# Stepwise substitutions in a nanobody against an ArsR-type helix-turn-helix protein

A lysine projects from a helix of the target, an HTH arsR-type domain-containing protein, and the starting nanobody surrounds it with acidic and nonpolar side chains. Every structure and binding effect here is a computed estimate that awaits confirmation by experiment.

Target sequence: MAKYFPATSEVFQALGDPTRCAIVSALGHGEQSVSALAAPFDMALPSFMKHLAVLERCGLIRTSKLGRTRTCELVPDGLTQAGQWLASQRAMWEKRSDRMANFVENLHVEEQTHGKRRRRS

Starting nanobody: QVQLQESGGGLVQPGGSLRLSCAASGFTFSEKLMYWVRQAPGEGREWVSVIFAEGSMIYYADSVKGRFTIARDNVKNTLYLLMDSLKSDDTAVYYCAADRDPNNEDEEDDHWGQGTQVTVSS

Backbone model:
Amino acid sequence: MAKYFPATSEVFQALGDPTRCAIVSALGHGEQSVSALAAPFDMALPSFMKHLAVLERCGLIRTSKLGRTRTCELVPDGLTQAGQWLASQRAMWEKRSDRMANFVENLHVEEQTHGKRRRRS
Amino acid sequence: QVQLQESGGGLVQPGGSLRLSCAASGFTFSEKLMYWVRQAPGEGREWVSVIFAEGSMIYYADSVKGRFTIARDNVKNTLYLLMDSLKSDDTAVYYCAADRDPNNEDEEDDHWGQGTQVTVSS
């Protein structure tokens, strides 16, 4: 079977829907049967299954048969690339904010020091 | 142009079998979730079975579980419903449906065929 690693953009597109976010959150508590997972959602089962298909296609969940029951569970590494991308972005945003704060502080100190010397002189 | 054409319905005695087919065109069949819905006279629509694009998940309504089998042939762009141990309660028009937009939770906006009549009568 070919190994599948989801593209970061596909994961974000899949999670750009509140129903799919809720499904992923629910599976965070462990695997569930399709019936149990669907129960709190107010929609027809085919519509619910469309959300599962999107999540499976992008590699965030997988399904299996245990006896007569079909179950869903999270793919453990399904969020890895997306999580790494987000972590990288947060680090860059923090560095940009720190550089901006330091620039403003240095400019303020220079203006006060320069202005005080001019007034005393 | 999206088209779904059901066939294989007919009159059958209780305990009999039928195979429904749904020929699909106008979209990438192999990438779409497909499903069967039925509507008995004077009743609302009842979903019957759902199959993922890769065939990775198949789900049946409790009313047909163990008697019906959904299958797809992604080379021929055809969806099947094999119906065994038919009962009078299975009498309905059977519709083939294809996912149009997974974010749209109203099935009426999906792609639908014209339906094929299945009648189970002694």
């Amino acid at each position: 079977m070919a190994k599948y690693f989801p593209a970061t953009s596909e994961v974000f597109q899949a999670l750009g829907d509140p129903t799919r976010c809720a499904i992923v959150s629910a599976l965070g508590h462990g695997e569930q049967s399709v019936s149990a997972l669907a129960a709190p959602f107010d929609m027809a089962l085919p519509s619910f299954m469309k959300h599962l298909a999107v999540l499976e296609r992008c590699g965030l969940i997988r399904t299996s048969k245990l006896g007569r029951t079909r179950t869903c569970e999270l793919v453990p590494d399904g969020l890895t690339q997306a999580g790494q991308w987000l972590a990288s972005q947060r680090a860059m945003w923090e560095k940009r904010s720190d550089r901006m704060a330091n620039f403003v502080e240095n400019l303020h100190v220079e203006e006060q020091t320069h202005g005080k010397r001019r007034r005393r002189s | 142009q999206v088209q779904l054409q059901e066939s294989g319905g007919g009159l059958v005695q209780p305990g009999g079998s039928l195979r429904l087919s749904c020929a699909a065109s106008g979209f990438t069949f192999s990438e779409k979730l497909m499903y069967w819905v039925r509507q008995a006279p004077g009743e609302g629509r009842e979903w019957v079975s759902v199959i993922f694009a890769e065939g990775s998940m198949i789900y049946y309504a409790d009313s047909v579980k163990g008697r019906f089998t959904i299958a797809r042939d992604n080379v021929k762009n055809t969806l099947y419903l094999l119906m065994d141990s038919l009962k009078s309660d299975d009498t309905a028009v059977y519709y083939c449906a294809a996912d149009r937009d997974p974010n749209n939770e109203d099935e009426e906006d999906d792609h639908w065929g014209q339906g094929t009549q299945v009648t189970v009568s002694s």

That lysine is target Lys50. Nearby, target Leu45, Pro46 and Met49 form a nonpolar patch facing the nanobody's framework, CDR1 and CDR2, while target Thr19, Arg20 and His51 offer hydrogen bonds to CDR3. Each step makes one substitution in the reference, meaning the best nanobody so far, and is judged against it.

## Step 1: p.Tyr59Arg

In CDR2, Tyr59 lies against target Val34 and Leu45 and hydrogen-bonds to Ser35. With arginine in its place, predicted affinity decreases sharply. No reliable binding arrangement emerges, possibly because a charged group is costly to bury against nonpolar side chains. The starting design remains the reference.

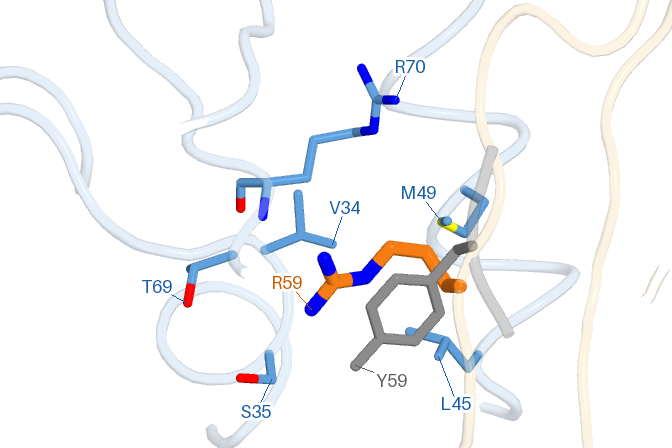
The p.Tyr59Arg substitution near target Val34, Ser35 and Leu45, with the old side chain in gray, the new one in orange and target residues in blue. In every panel, a dashed line is a polar contact in that particular model; the text counts only contacts that most of the models share.

## Step 2: p.Glu107Gly

Glu107 of CDR3 rests on target Pro46, and glycine removes its side chain altogether. Computed binding goes down steeply, and the variant cannot be placed on the target with confidence. Lost packing and a more flexible loop are both plausible causes. The reference is unchanged.

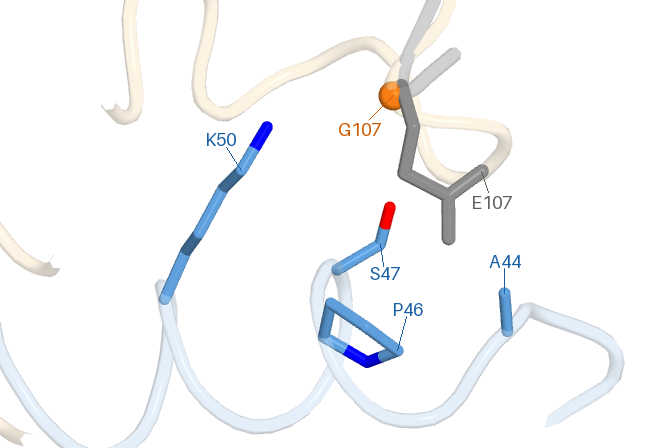
The p.Glu107Gly variant laid onto the earlier design's pose, beside target Ala44, Pro46, Ser47 and Lys50.

## Step 3: p.Met57Trp

Tryptophan replaces Met57, a CDR2 residue touching target Val34, Met49 and Thr63. This is expected to reduce affinity greatly, so methionine stays. The modelled complex becomes uncertain, which suggests that a rigid indole cannot fit where a slender, flexible chain does.

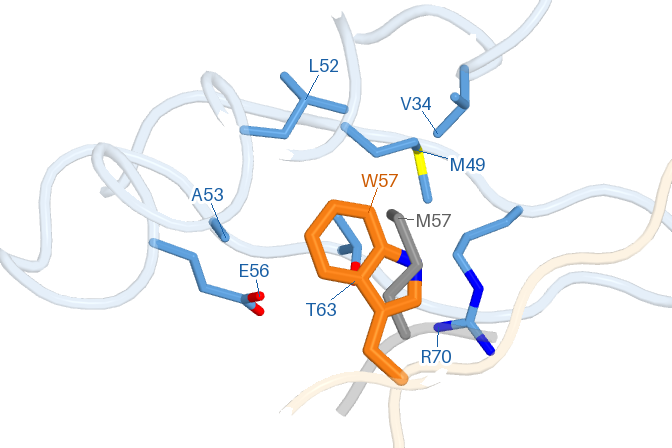
The p.Met57Trp substitution among target Val34, Met49, Thr63 and Arg70.

## Step 4: p.Tyr59Leu

Leucine takes the place of CDR2 Tyr59, removing both the ring that meets target Val34 and Leu45 and the hydroxyl available to Ser35. Predicted affinity is about the same. Leu59 contacts target Leu45 and Met49 and makes no hydrogen bond. Taken with the arginine result, this implies that nonpolar packing matters more here than the bond to Ser35. The reference keeps tyrosine.

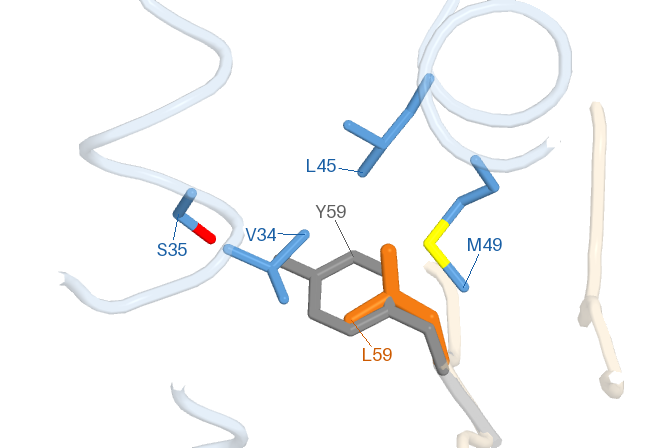
The p.Tyr59Leu substitution with target Val34, Ser35, Leu45 and Met49.

## Step 5: p.Glu107Leu

Glu107, the CDR3 residue on target Pro46, now becomes leucine. Computed binding goes up. Leu107 touches target Pro46 and Ser47, and binder Asn104 gains a backbone hydrogen bond to target Lys50. Leucine probably supplies the bulk that glycine lacks without holding a charge against the proline ring. This variant becomes the reference.

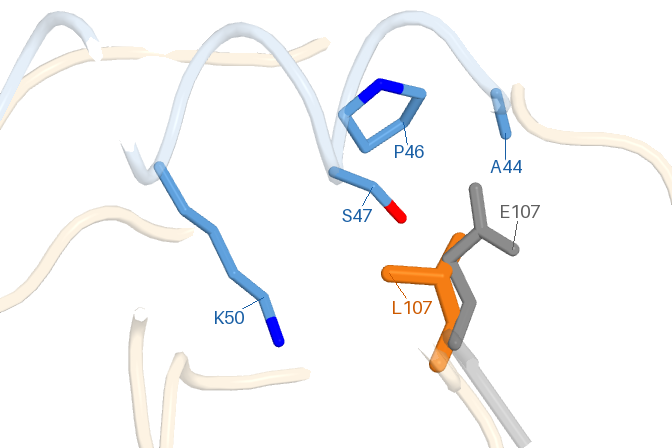
The p.Glu107Leu substitution beside target Ala44, Pro46, Ser47 and Lys50.

## Step 6: p.Pro102Trp

Pro102 in CDR3 sits against target Lys50 and Val54. Exchanging it for tryptophan brings a large decrease in predicted affinity, and no dependable complex forms in the model. The larger ring may crowd the target helix, or the loop may need proline's backbone restraint. Proline is retained.

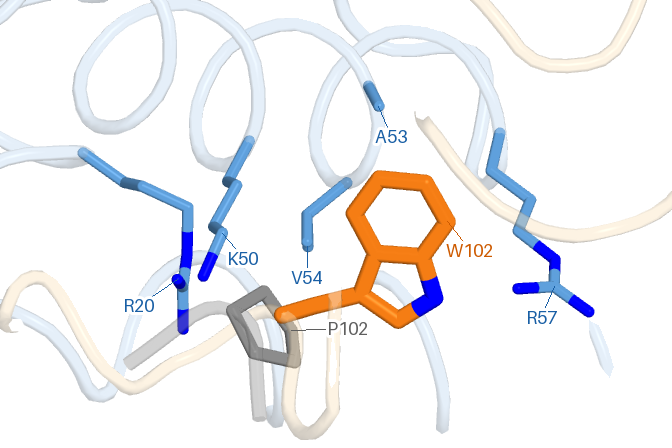
The p.Pro102Trp substitution near target Arg20, Lys50, Val54 and Arg57.

## Step 7: p.Asp99Gln

Asp99 of CDR3 presses against target Lys50 and forms a salt bridge with it. Substituting glutamine is expected to reduce affinity. Gln99 only grazes the lysine, so the likely problem is that this longer, flexible side chain gives up both packing and charge pairing while offering nothing in return. It is not carried forward.

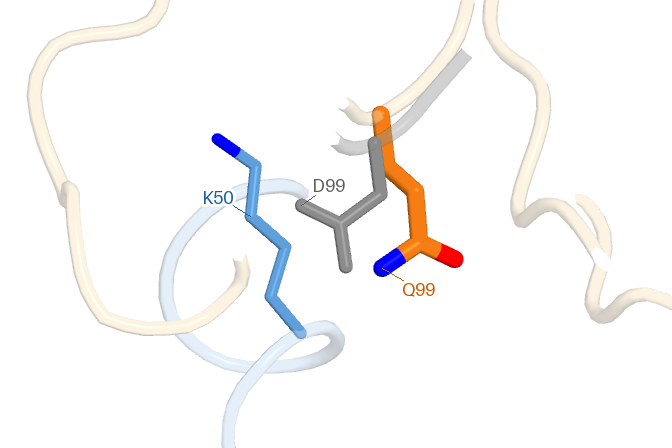
The p.Asp99Gln substitution and target Lys50.

## Step 8: p.Val50Tyr

Binder Val50, in CDR2, contacts target Pro46 and Met49. When it becomes tyrosine, computed binding goes down by a wide margin. The nanobody has no well-defined placement, perhaps because the middle of the interface leaves no room for a phenol ring. Valine stays.

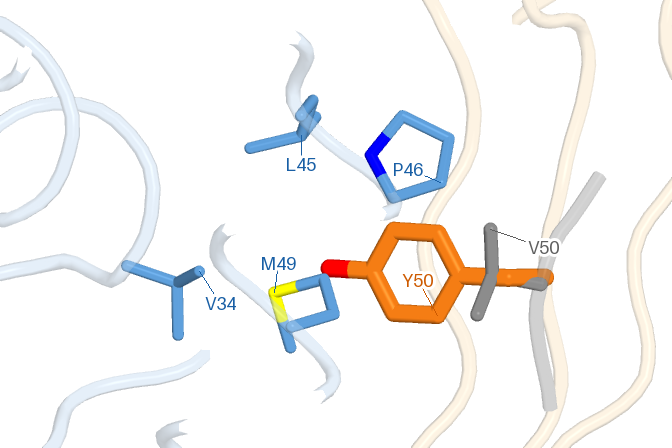
The p.Val50Tyr substitution with target Val34, Leu45, Pro46 and Met49.

## Step 9: p.Glu105Thr

Threonine replaces CDR3 Glu105, which hydrogen-bonds to target Thr19 and His51, makes a backbone hydrogen bond with Ser47, and lies against Met43, Ser47 and His51. Predicted affinity decreases markedly, leaving no trustworthy binding geometry. Threonine is uncharged and probably too short to reach the same partners. The reference keeps glutamate.

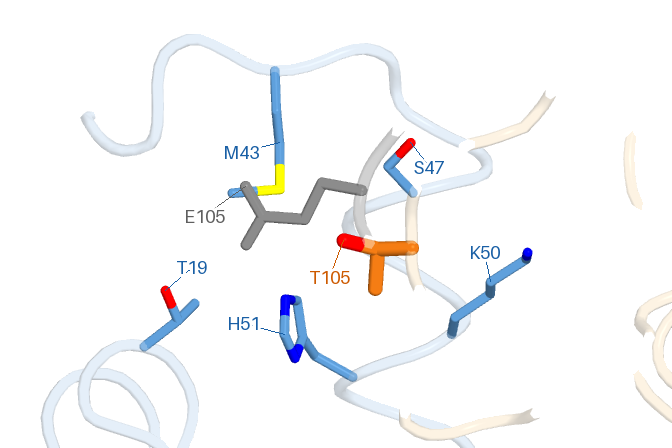
The p.Glu105Thr substitution among target Thr19, Met43, Ser47 and His51.

## Step 10: p.Glu31Asp

Glu31 in CDR1 just brushes target Arg57, and aspartate carries the same charge on a shorter chain. Computed binding holds roughly level. Asp31 has no persistent target contact, as might be expected at the rim of the site. A backbone hydrogen bond appears between binder Ser56 and target Arg70 without evident benefit, and the reference stands.

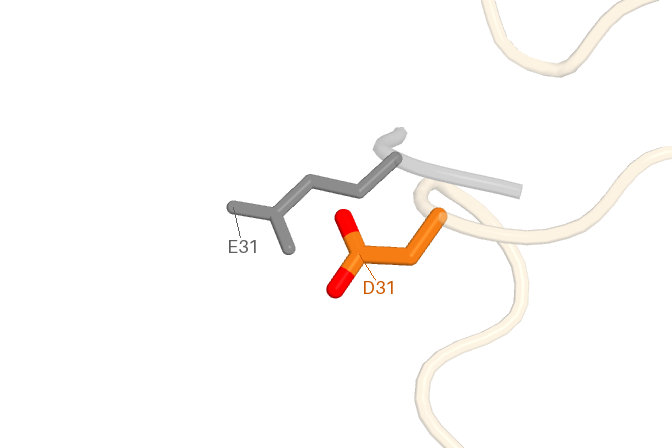
The p.Glu31Asp substitution, with no target residue close enough to be drawn.

## Step 11: p.Glu105Pro

Proline is placed at CDR3 position 105, where glutamate bonds with target Thr19, His51 and Ser47 and touches Met43. The substitution is expected to reduce affinity severely and is set aside. No convincing complex is found. Proline, like threonine, lacks the long acidic side chain, and it may also disturb the backbone bond to target Ser47.

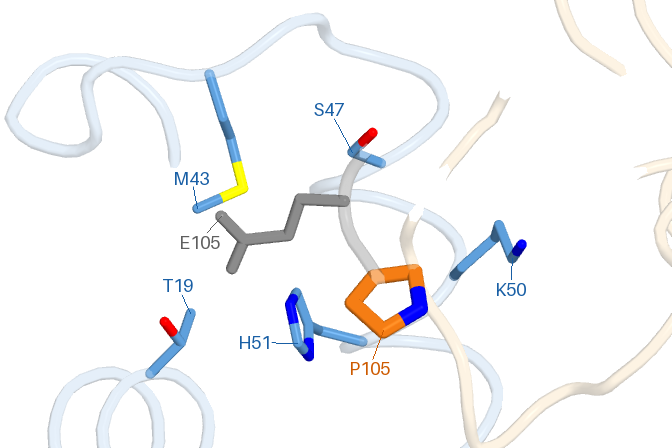
The p.Glu105Pro substitution near target Thr19, Met43, Ser47 and His51.

## Step 12: p.Asp99Pro

Asp99, the CDR3 residue salt-bridged to target Lys50, is changed to proline. Predicted affinity increases, and the variant becomes the reference, carrying Leu107 with it.

Pro99 stays packed against the lysine without a salt bridge. Elsewhere, binder Ser56 gains a backbone hydrogen bond to target Arg70, binder Phe52 loses contact with target Glu56, and binder Glu105 comes near the like charge of target Asp17. These mixed changes do not explain the gain by themselves. Proline may stiffen the loop while preserving the packing that glutamine loses, and a charge at this position appears dispensable.

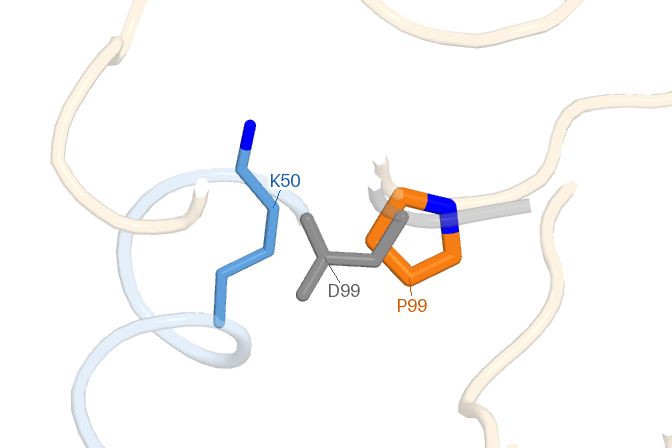
The p.Asp99Pro substitution and target Lys50.

## Step 13: p.Phe52Trp

In the current reference, CDR2 Phe52 touches target Met49 and Leu52. Enlarging it to tryptophan is expected to enhance affinity. Trp52 keeps those contacts, extends over target Ala53 and Glu56, and hydrogen-bonds to Glu56. Indole seems well matched to this stretch of helix, with a broad face for the nonpolar residues and an NH for the carboxylate at their edge. The substitution joins the reference.

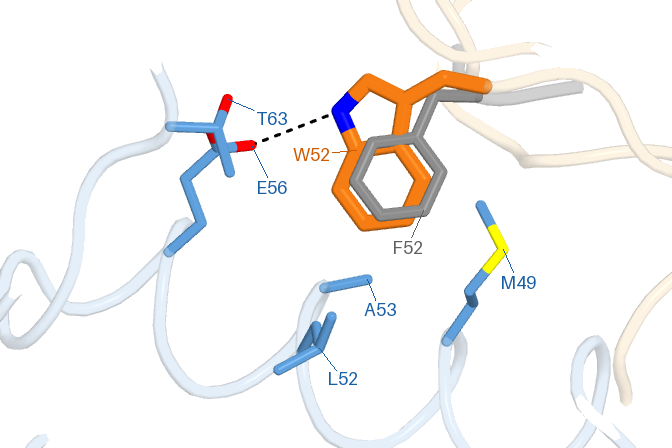
The p.Phe52Trp substitution with target Met49, Leu52, Ala53 and Glu56.

## Step 14: p.Val50Asp

Aspartate replaces CDR2 Val50, which faces target Pro46 and Met49. Computed binding goes far down, and the model settles on no reliable arrangement. Since aspartate is close to valine in size, the likely penalty is burying a charge on a nonpolar patch. Together with the tyrosine result, this points to a need for a small hydrophobic residue, and valine remains.

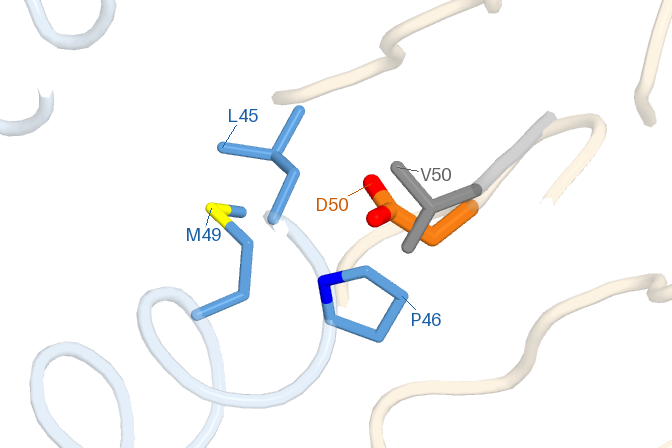
The p.Val50Asp substitution beside target Leu45, Pro46 and Met49.

## Step 15: p.Met57Tyr

Met57 of CDR2 now lies against target Thr63 and Arg70. With tyrosine there, predicted affinity decreases. Tyr57 touches the same residues, so the contacts offer no explanation. As with tryptophan, a stiff aromatic ring may adapt to this surface less well than methionine, which is kept.

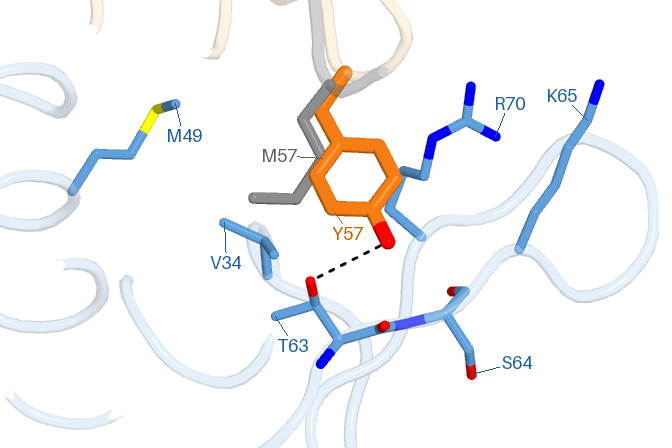
The p.Met57Tyr substitution near target Val34, Met49, Thr63 and Arg70.

## Step 16: p.Glu31Asp

Aspartate again replaces CDR1 Glu31, which in this reference has no lasting contact with the target. Little change in affinity is expected. Asp31 makes only a glancing approach to target Arg57, supporting the idea that the length of this acidic side chain hardly matters. The substitution is not adopted.

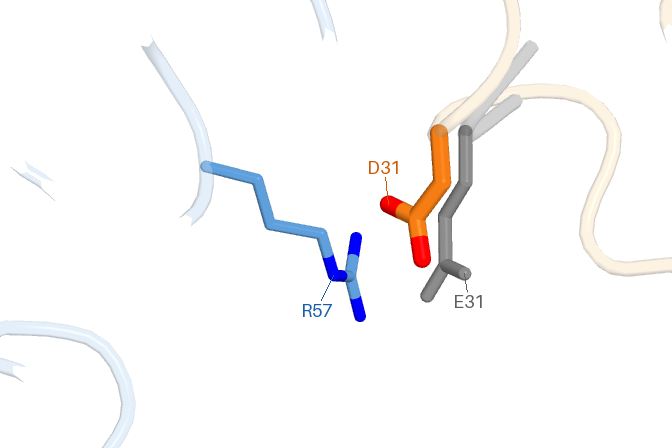
The p.Glu31Asp substitution and target Arg57.

## Step 17: p.Asn104Ser

Asn104 in CDR3 makes a backbone hydrogen bond to target Lys50. Serine leaves computed binding essentially where it is. Ser104 keeps the bond, presumably because a main-chain interaction can survive a change of side chain. Binder Pro102 trades its packing against target Lys50 for a backbone hydrogen bond to target Arg20, while binder Glu105 settles against target His51 and nears the negative charge of target Asp17. These shifts may offset one another, and the reference keeps asparagine.

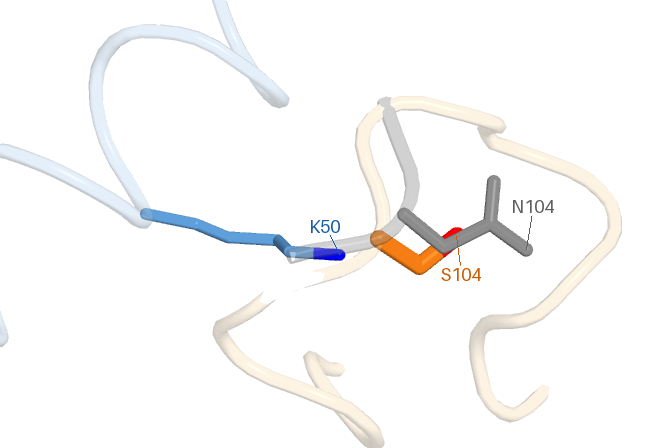
The p.Asn104Ser substitution and target Lys50.

## The design with p.Phe52Trp, p.Asp99Pro and p.Glu107Leu

The best design overall is the reference established in step 13. Its predicted affinity is far higher than that of the starting nanobody, and its interface is modelled with confidence.

Final sequence: QVQLQESGGGLVQPGGSLRLSCAASGFTFSEKLMYWVRQAPGEGREWVSVIWAEGSMIYYADSVKGRFTIARDNVKNTLYLLMDSLKSDDTAVYYCAAPRDPNNEDLEDDHWGQGTQVTVSS

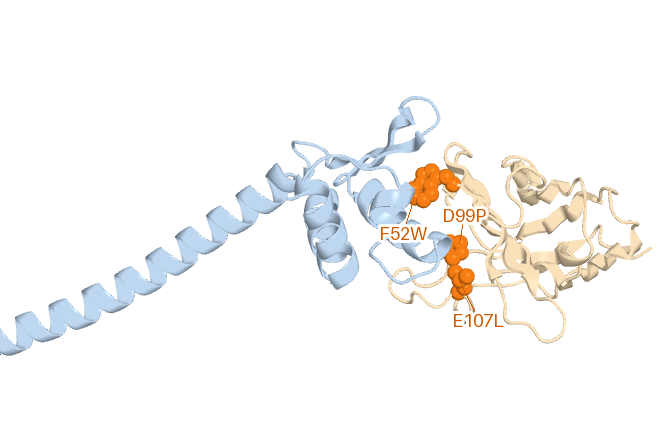
The whole final complex, with the target in pale blue, the binder in pale orange and the side chains that differ from the start as orange spheres.

## What the predictions favor against this target

The predictions favor closely fitted nonpolar side chains over target Leu45, Pro46 and Met49. Binder Leu33, Tyr35 and Trp47 contribute here, although no step tests them. Binder position 50 does best with a small hydrophobic residue, position 59 accepts tyrosine or leucine, and position 57 prefers flexible methionine to the aromatics tried. At binder position 52, tryptophan combines packing with a hydrogen bond to target Glu56. Leucine is favored at binder position 107, though its partner in the final model is target Ala44 rather than Pro46 and Ser47.

Around target Lys50, the favored CDR3 has prolines at 99 and 102 for packing, backbone hydrogen bonds from Asp101 and Asn104, and a salt bridge from Asp110. The same loop holds the polar side of the site, with Asn103 bonded to target Arg20 and Glu105 reaching target Thr19 and His51. Binder positions 31 and 104 tolerate the conservative exchanges tried.

In the binder, the predictions argue against a charge at 50 or 59, large rings at 50, 57 or 102, glutamine at 99, glycine at 107, and a short, neutral replacement for Glu105.